# Antibody Fv mutants against a Fusibacter HPr domain-containing protein

Target sequence: MKFTINDAYGIHARVATQIVNLVDLYSGALILVVNGKRASGSSIIGLMQLETRKGDIVSLEYLKPMKNQFEFEKLLSKIIEG

Starting Fv, numbered sequentially along each chain: VH: EVKLEESGGGLVQPGGSMKLSCAASGFNFGNQDMDWVRQSPEKGLEWVAEIYSKLRNYAIHYAESVKGRFTVSRDDSKSSVYLQMNSLRAEDTGIYYCSGKALTYWGQGTLVTVSA VL: QVVLTQSPGIMSASPGEKVTITCSASSSVYNMYWFQQKPGTSPKLWIYSTSNLVSGVPARFRGSGSGTSYSLTISRMEAEDAATYYCQQDDGLPETFGGGTKLEIK

A model of the two together, with the target as the first chain:
């Protein structure tokens, strides 16, 4: 699934923290890919270093299976797309 | 090395009770959701129950066919999950597997036979 | 509850032959999961999230599909691929499995 960033400042510290907490809640291991740049969904600093902005498209690369992946992606959409 | 080992299966009469155990090792059990899945020639693979980790408040769900008769539980200090089966029926016959990490890890299974 | 119907129930393939196993869902699902089971062993997760191969699964396997129609494909059958394959969904409760496809080597 792909996500369009809606926050005016992209994936900044608060958004990055919400993403990392959600990934941890689902015991996930995944990479966010934006404009060819990659960051671990478990790294607040890595996510901020993607240097995203409103309108950028986020895609996910799963490193292992996730239970309830559909539910996770719905919650992630609320964080990223607002 | 990840290992799941089920035990407690055997022969039981209809209406009887049985408790299955699953001992886990080789992964962080306390953070993993656990499932029971059974298999029979007639119904194939059938999900039975799940118990979430402490991360999701140990939430529990059952298949409709076993609700009210089966109870799943876990003991994180022993890295174990359990299935208490009451009011057993012939259709509960099958191999019972415990499974973890989004059905990535499976035990070898324990056979439950419910027969008069 | 989502009913998963696999086709065919049983099939044979020669070494090197392309194999396709299908899984049809009674209502739309978000992802499909595939398990391989050989006689006397427990099921093994083979493909997750529709198209992702579990580590160690040979690259000749491919998963695809969306909505109500999903498939597992083997580009070139090998003898070790003979097994029963099950599809599975966990979009909602209850989690359900397909009836299985027994794949035999000719």
């Amino acid at each position: 699934m792909k996500f369009t960033i809606n926050d005016a400042y992209g994936i900044h510290a608060r958004v990055a923290t919400q993403i990392v907490n959600l990934v941890d809640l689902y015991s996930g291991a995944l990479i966010l890919v934006v404009n060819g740049k990659r960051a671990s969904g478990s790294s607040i600093i890595g996510l901020m270093q993607l240097e995203t902005r409103k309108g950028d498209i986020v895609s996910l690369e799963y490193l292992k299976p996730m239970k309830n992946q559909f539910e996770f992606e719905k919650l992630l959409s609320k964080i990223i797309e607002g | 090395e990840v290992k799941l080992e089920e035990s407690g299966g055997g022969l039981v009469q209809p209406g009887g009770s049985m408790k299955l155990s699953c001992a886990a090792s080789g992964f962080n059990f306390g953070n993993q959701d656990m499932d029971w899945v059974r298999q029979s020639p007639e119904k194939g693979l059938e999900w039975v129950a799940e118990i979430y980790s402490k991360l999701r408040n140990y939430a529990i769900h059952y298949a409709e066919s076993v609700k009210g008769r089966f109870t799943v539980s876990r003991d994180d200090s022993k890295s174990s999950v359990y299935l208490q089966m009451n009011s057993l029926r012939a259709e509960d016959t099958g191999i019972y597997y415990c499974s973890g990490k989004a059905l990535t890890y499976w035990g070898q299974g324990t056979l439950v036979t419910v027969s008069a | 509850q989502v009913v998963l119907t696999q086709s065919p129930g049983i099939m044979s393939a020669s070494p090197g032959e392309k194999v396709t196993i299908t899984c049809s869902a009674s209502s739309s699902v978000y992802n499909m999961y595939w398990f391989q089971q050989k006689p006397g062993t427990s099921p093994k997760l083979w493909i997750y999230s529709t198209s992702n191969l579990v580590s160690g699964v040979p690259a000749r396997f491919r998963g695809s599909g969306s909505g109500t129609s999903y498939s597992l494909t083997i580009s070139r059958m090998e003898a070790e691929d003979a097994a029963t394959y099950y599809c599975q969904q966990d979009d909602g409760l209850p989690e359900t499995f397909g009836g299985g496809t027994k794949l035999e080597i000719k």

All structures and binding effects here are computed, and none has been tested experimentally.

## Mutant 1

Against the target, heavy-chain N31->D / light-chain Y33->R / light-chain S49->D makes for a worse predicted binder than the starting design. Each mutation puts a charge into a binding loop, but neither design settles into a reliable pose, so contacts cannot explain the result.

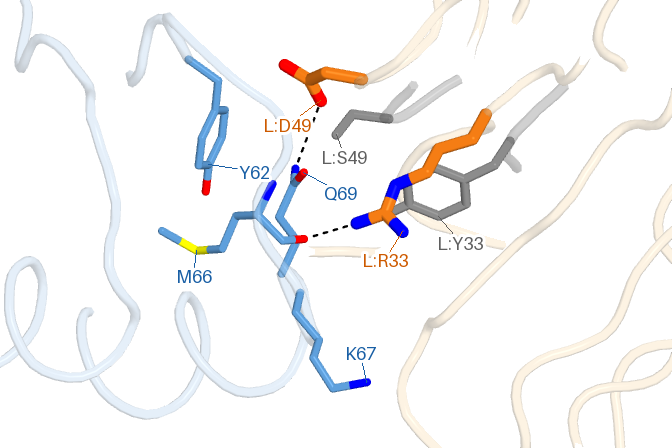
Light-chain S49->D / Y33->R near target Y62, M66, K67 and Q69, with old side chains gray, new ones orange and target residues blue. Only one of the repeated predictions is pictured each time, with dashes for its possible hydrogen bonds; some don't hold up in repeat predictions, and the text doesn't count them.

## Mutant 2

Judged against the incumbent, still the starting design, heavy-chain D35->G / R56->Y has a looser predicted hold. It removes an acid from CDR-H1 and a base from CDR-H2. The pose remains uncertain, leaving the cause open.

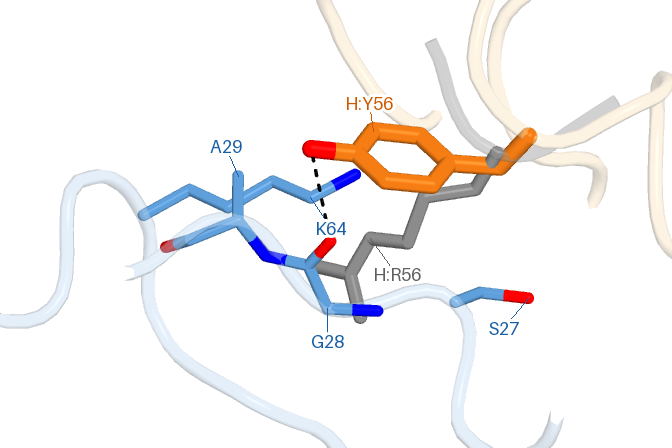
Heavy-chain R56->Y with target S27, G28, A29 and K64, the old binder laid onto the new pose.

## Mutant 3

When heavy-chain Y52->P / light-chain Y30->V is introduced, the modelled complex is weaker. CDR-H2 and CDR-L1 each lose an aromatic ring and a hydroxyl, though no dependable contacts tie the result to either.

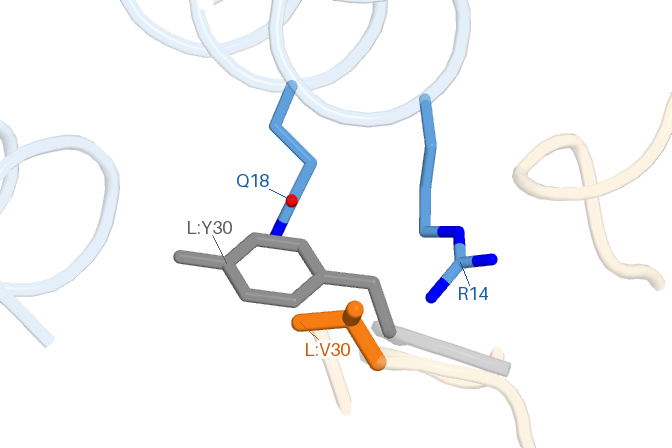
Light-chain Y30->V with target R14 and Q18, the old binder laid onto the new pose.

## Mutant 4

The light-chain D91->P mutant is predicted to bind worse. Proline removes a charge and constrains the CDR-L3 backbone, but without a settled pose the reason is unknown.

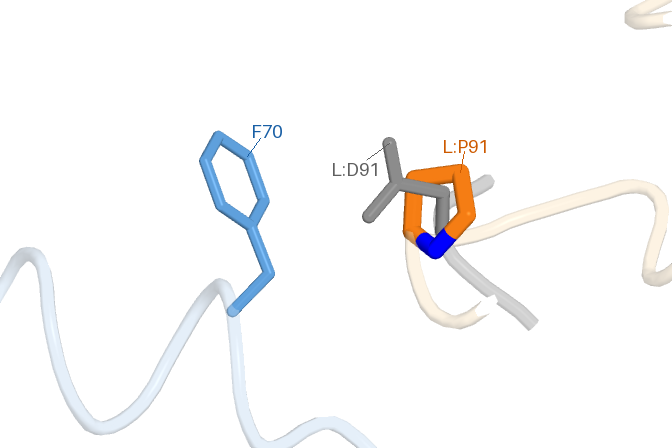
Light-chain D91->P near target F70.

## Mutant 5

Modelled with the target, heavy-chain Y52->S / light-chain Y33->T is seemingly a weaker binder. Both positions keep a hydroxyl and lose a ring. The placement is again too uncertain to interpret, and the starting design stays.

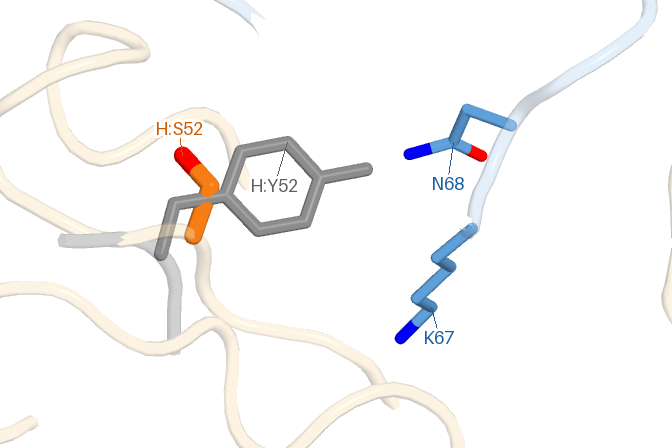
Heavy-chain Y52->S near target K67 and N68.

## Mutant 6

Heavy-chain Q32->E / light-chain D90->E makes for a better predicted binder and becomes the incumbent. A defined pose now appears. Light-chain E90, in CDR-L3, lies against target K67 and hydrogen-bonds to the backbone of target N68 and Q69. Heavy-chain E32, in CDR-H1, grazes target S27 and K64.

Glutamate's extra methylene may give light-chain position 90 the reach it needs, and acids suit this lysine-bearing loop. The two contributions cannot be separated.

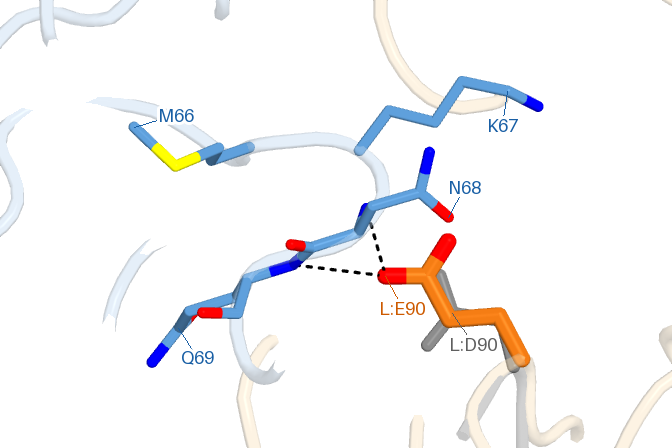
Light-chain D90->E with target M66, K67, N68 and Q69.

## Mutant 7

Judged against the incumbent, heavy-chain Y52->W / L55->I / R56->H has a far looser predicted hold. In the incumbent's CDR-H2, Y52 rests on target K67 and hydrogen-bonds to N68, while L55 skims target D24, L25 and S27. Heavy-chain R56 lies on target L25 and Y26 and forms a salt bridge with E71.

The mutant has no reliable pose. Losing the tyrosine hydroxyl or the arginine's reach and charge could contribute, but no single mutation can be blamed.

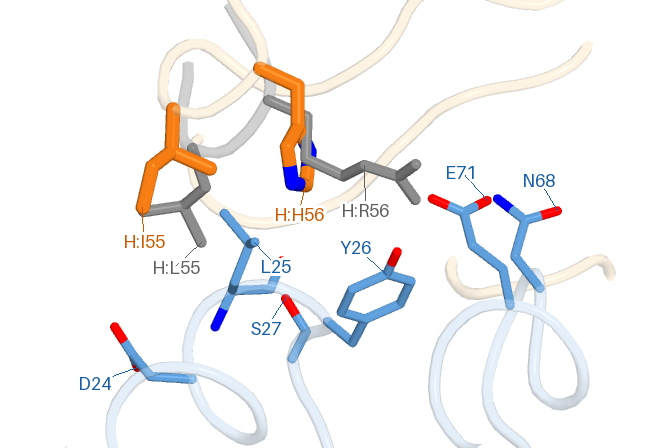
Heavy-chain R56->H / L55->I with target D24, L25, Y26, S27, N68 and E71, the mutant laid onto the earlier design's pose.

## Mutant 8

When heavy-chain N31->K / D33->F / T104->S is introduced, the modelled complex is tighter, and all three carry forward. In CDR-H1, F33 keeps the aspartate's contact with target K67 and extends to Y26 and S27. Heavy-chain K31 retains a backbone hydrogen bond to target S27, and S104, like the threonine, only brushes target P65.

Heavy-chain E32 gains a hydrogen bond to target S27, and heavy-chain L55 settles onto target D24 and L25. Heavy-chain R56 loses its contact with target Y26 and its E71 salt bridge. Broader packing may outweigh those losses, though no mutation is isolated.

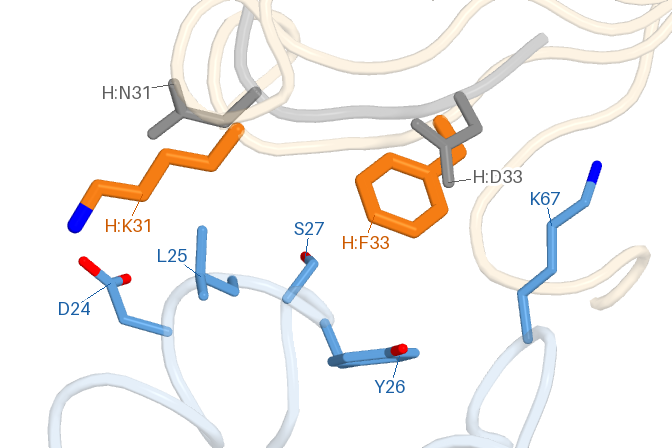
Heavy-chain D33->F / N31->K with target D24, L25, Y26, S27 and K67.

## Mutant 9

Light-chain Y33->R / E90->N is predicted to bind much worse. Light-chain R33 hydrogen-bonds to the backbone of target M66, which the tyrosine only grazed. However, the shorter, neutral N90 gives up the packing on target K67 and the bond to N68's backbone.

Heavy-chain R56 regains target E71 but loses a bond to L25's backbone, and heavy-chain F33 leaves target S27. Removing an acid and adding a base plausibly both clash with this positive loop.

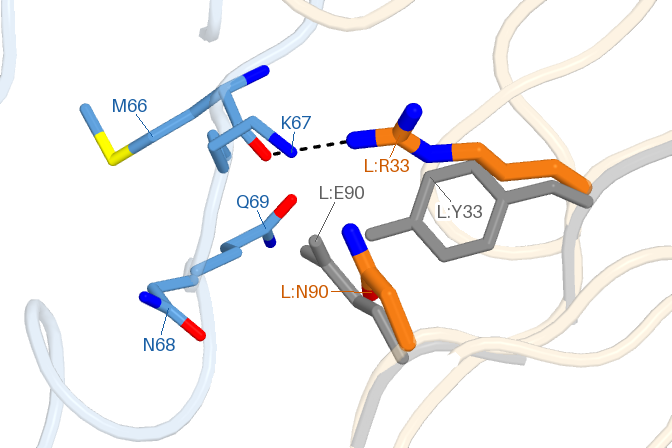
Light-chain E90->N / Y33->R with target M66, K67, N68 and Q69.

## Mutant 10

Modelled in complex, heavy-chain K101->G is seemingly a stronger binder, and it becomes the incumbent. The CDR-H3 lysine sat against target K64, bringing like charges together, whereas glycine merely grazes target P65. Relief of that repulsion probably explains the gain from this lone mutation, although backbone flexibility could also help.

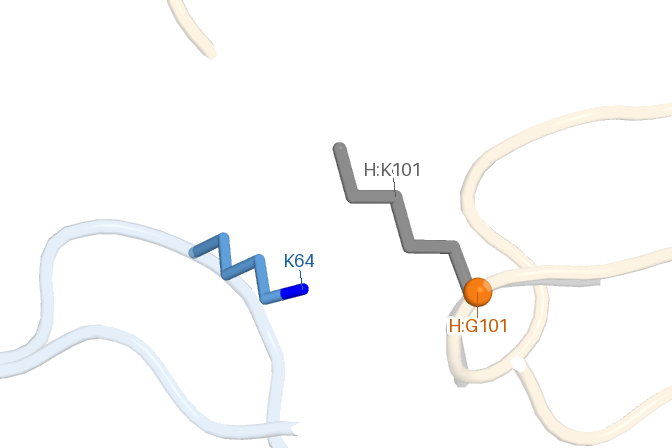
Heavy-chain K101->G beside target K64.

## Mutant 11

Against the target, heavy-chain Y52->H makes for a worse predicted binder. Tyrosine hydrogen-bonds to target N68, which the shorter histidine scarcely reaches. Heavy-chain F33 also leaves target Y26 and S27, while heavy-chain R56 trades its bond to target L25's backbone for packing on Y26. The tyrosine's length and hydroxyl appear to matter.

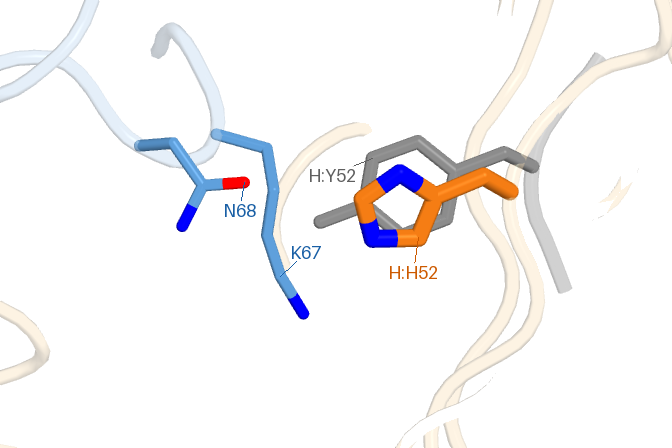
Heavy-chain Y52->H with target K67 and N68.

## Mutant 12

Compared with the incumbent, heavy-chain F33->M has a looser predicted hold. Methionine keeps target K67 but not Y26 or S27. Heavy-chain Y52 gains packing on target K67, and light-chain E90 gains a salt bridge to it.

Meanwhile, heavy-chain D35 loses its salt bridge to target K67, heavy-chain A102 its packing on target P65, and heavy-chain E32 its bond to target S27. The disturbance around target P65 and K67 may cost more than the missing ring itself.

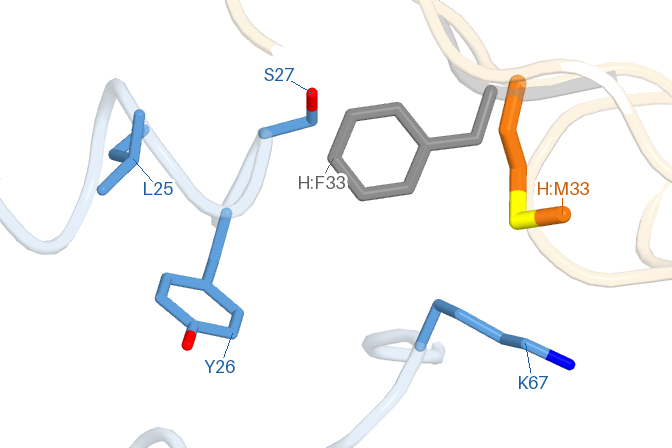
Heavy-chain F33->M with target L25, Y26, S27 and K67.

## Mutant 13

When light-chain N31->T is introduced, the modelled complex is about as tight, and the incumbent stays. Either small polar residue sits at the fringe of target Q69, suggesting a tolerant CDR-L1 position. A new hydrogen bond from light-chain Y33 to target M66's backbone brings no clear benefit.

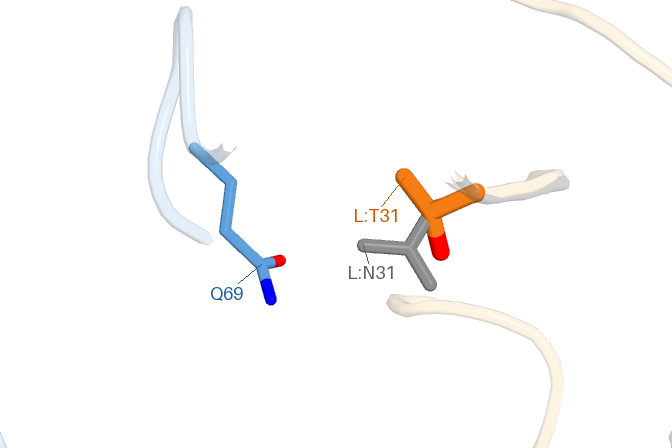
Light-chain N31->T near target Q69.

## Mutant 14

Heavy-chain S104->N / light-chain L93->D is predicted to bind better, and both mutations carry forward. In CDR-H3, the larger asparagine rests on target P65, which serine only brushed. Light-chain position 93 has no persistent target contact before or after. Closer packing could explain the gain, but so could added negative charge acting on the target's lysines from a distance.

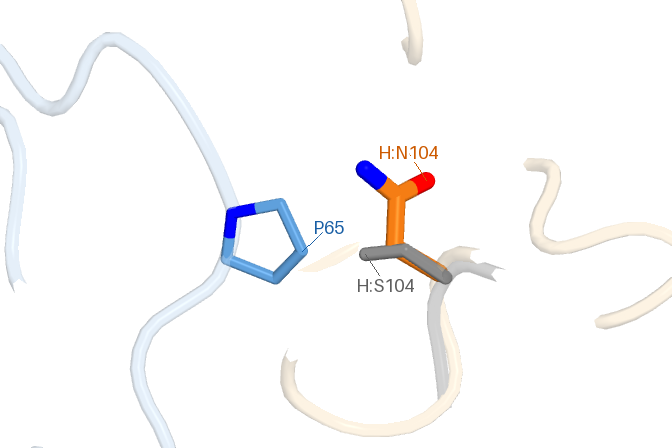
Heavy-chain S104->N with target P65.

## Mutant 15

Modelled with the target, heavy-chain Y52->H / light-chain Y30->Q is seemingly a far weaker binder. Histidine again loses the bond to target N68, with the same neighbouring shifts as in mutant 11. Light-chain Y30 lies against helical target residues F70 and E73 and hydrogen-bonds to E73, whereas glutamine keeps only F70. The larger drop suggests that this tyrosine matters too, although the background differs from mutant 11's.

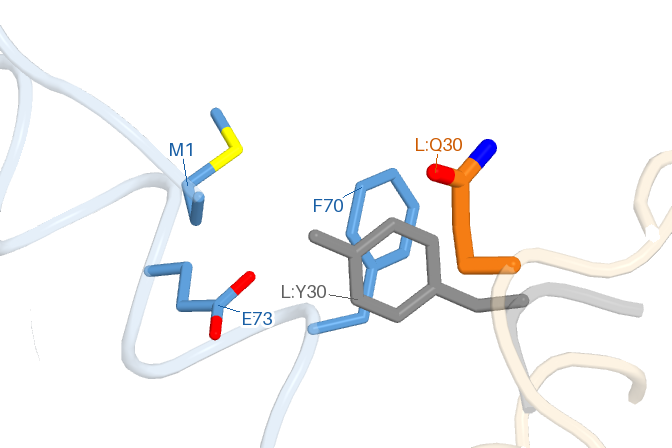
Light-chain Y30->Q with target M1, F70 and E73.

## Mutant 16

Heavy-chain F33->V makes for an essentially unchanged predicted binder, so the incumbent stays. Like methionine, valine keeps target K67 and loses Y26 and S27. Heavy-chain E32 loses its bond to target S27, and heavy-chain R56 swaps target L25's backbone for Y26.

Unlike methionine, valine spares the heavy-chain D35 salt bridge and A102 packing. Preserving those may matter more than having an aromatic ring.

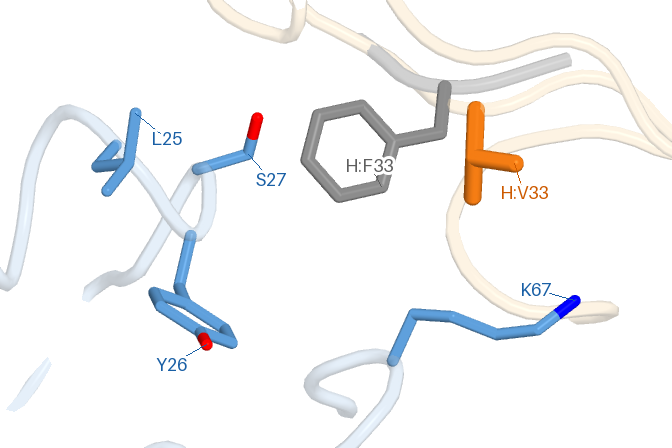
Heavy-chain F33->V with target L25, Y26, S27 and K67.

## Final design and the target's preferences

Mutant 14 is the best overall, with a well-defined modelled interface and far better predicted binding than the start. It carries heavy-chain N31->K / Q32->E / D33->F / K101->G / T104->N and light-chain D90->E / L93->D.

Final sequence: VH: EVKLEESGGGLVQPGGSMKLSCAASGFNFGKEFMDWVRQSPEKGLEWVAEIYSKLRNYAIHYAESVKGRFTVSRDDSKSSVYLQMNSLRAEDTGIYYCSGGALNYWGQGTLVTVSA VL: QVVLTQSPGIMSASPGEKVTITCSASSSVYNMYWFQQKPGTSPKLWIYSTSNLVSGVPARFRGSGSGTSYSLTISRMEAEDAATYYCQQEDGDPETFGGGTKLEIK

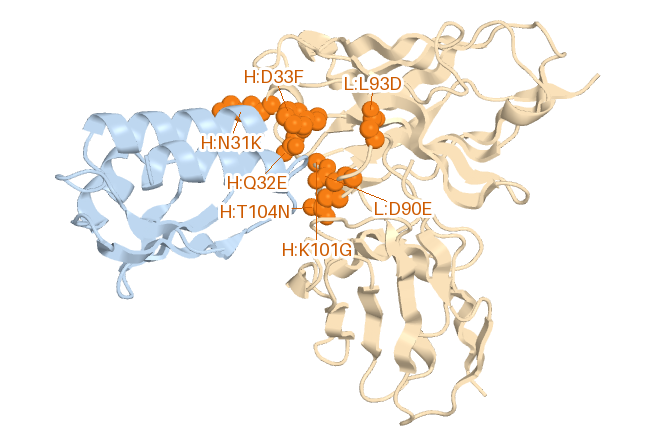
The whole final complex, target pale blue and binder pale orange, with side chains that differ from the start as orange spheres.

The predictions favor acids around the target's K64–N68 loop. Heavy-chain D35 and E50 and light-chain E95 form salt bridges with target K67, and heavy-chain E32 pairs with target K64. Light-chain E90 reaches the backbone of target N68 and Q69. Close packing on target P65 comes from heavy-chain A102 and N104 and light-chain framework residues L45 and Y48.

On the flanks, the models favor tyrosine at heavy-chain 52 for target N68, and at light-chain 30 for target F70 and E73. Heavy-chain K31, L55 and R56 cover target D24–S27, with the lysine pairing with D24. Heavy-chain 33 accepts phenylalanine or valine against target K67.

The predictions argue against lysine at heavy-chain 101, where glycine does better, against shortening either flanking tyrosine, and against changes that disturb the acids and packing around target K67.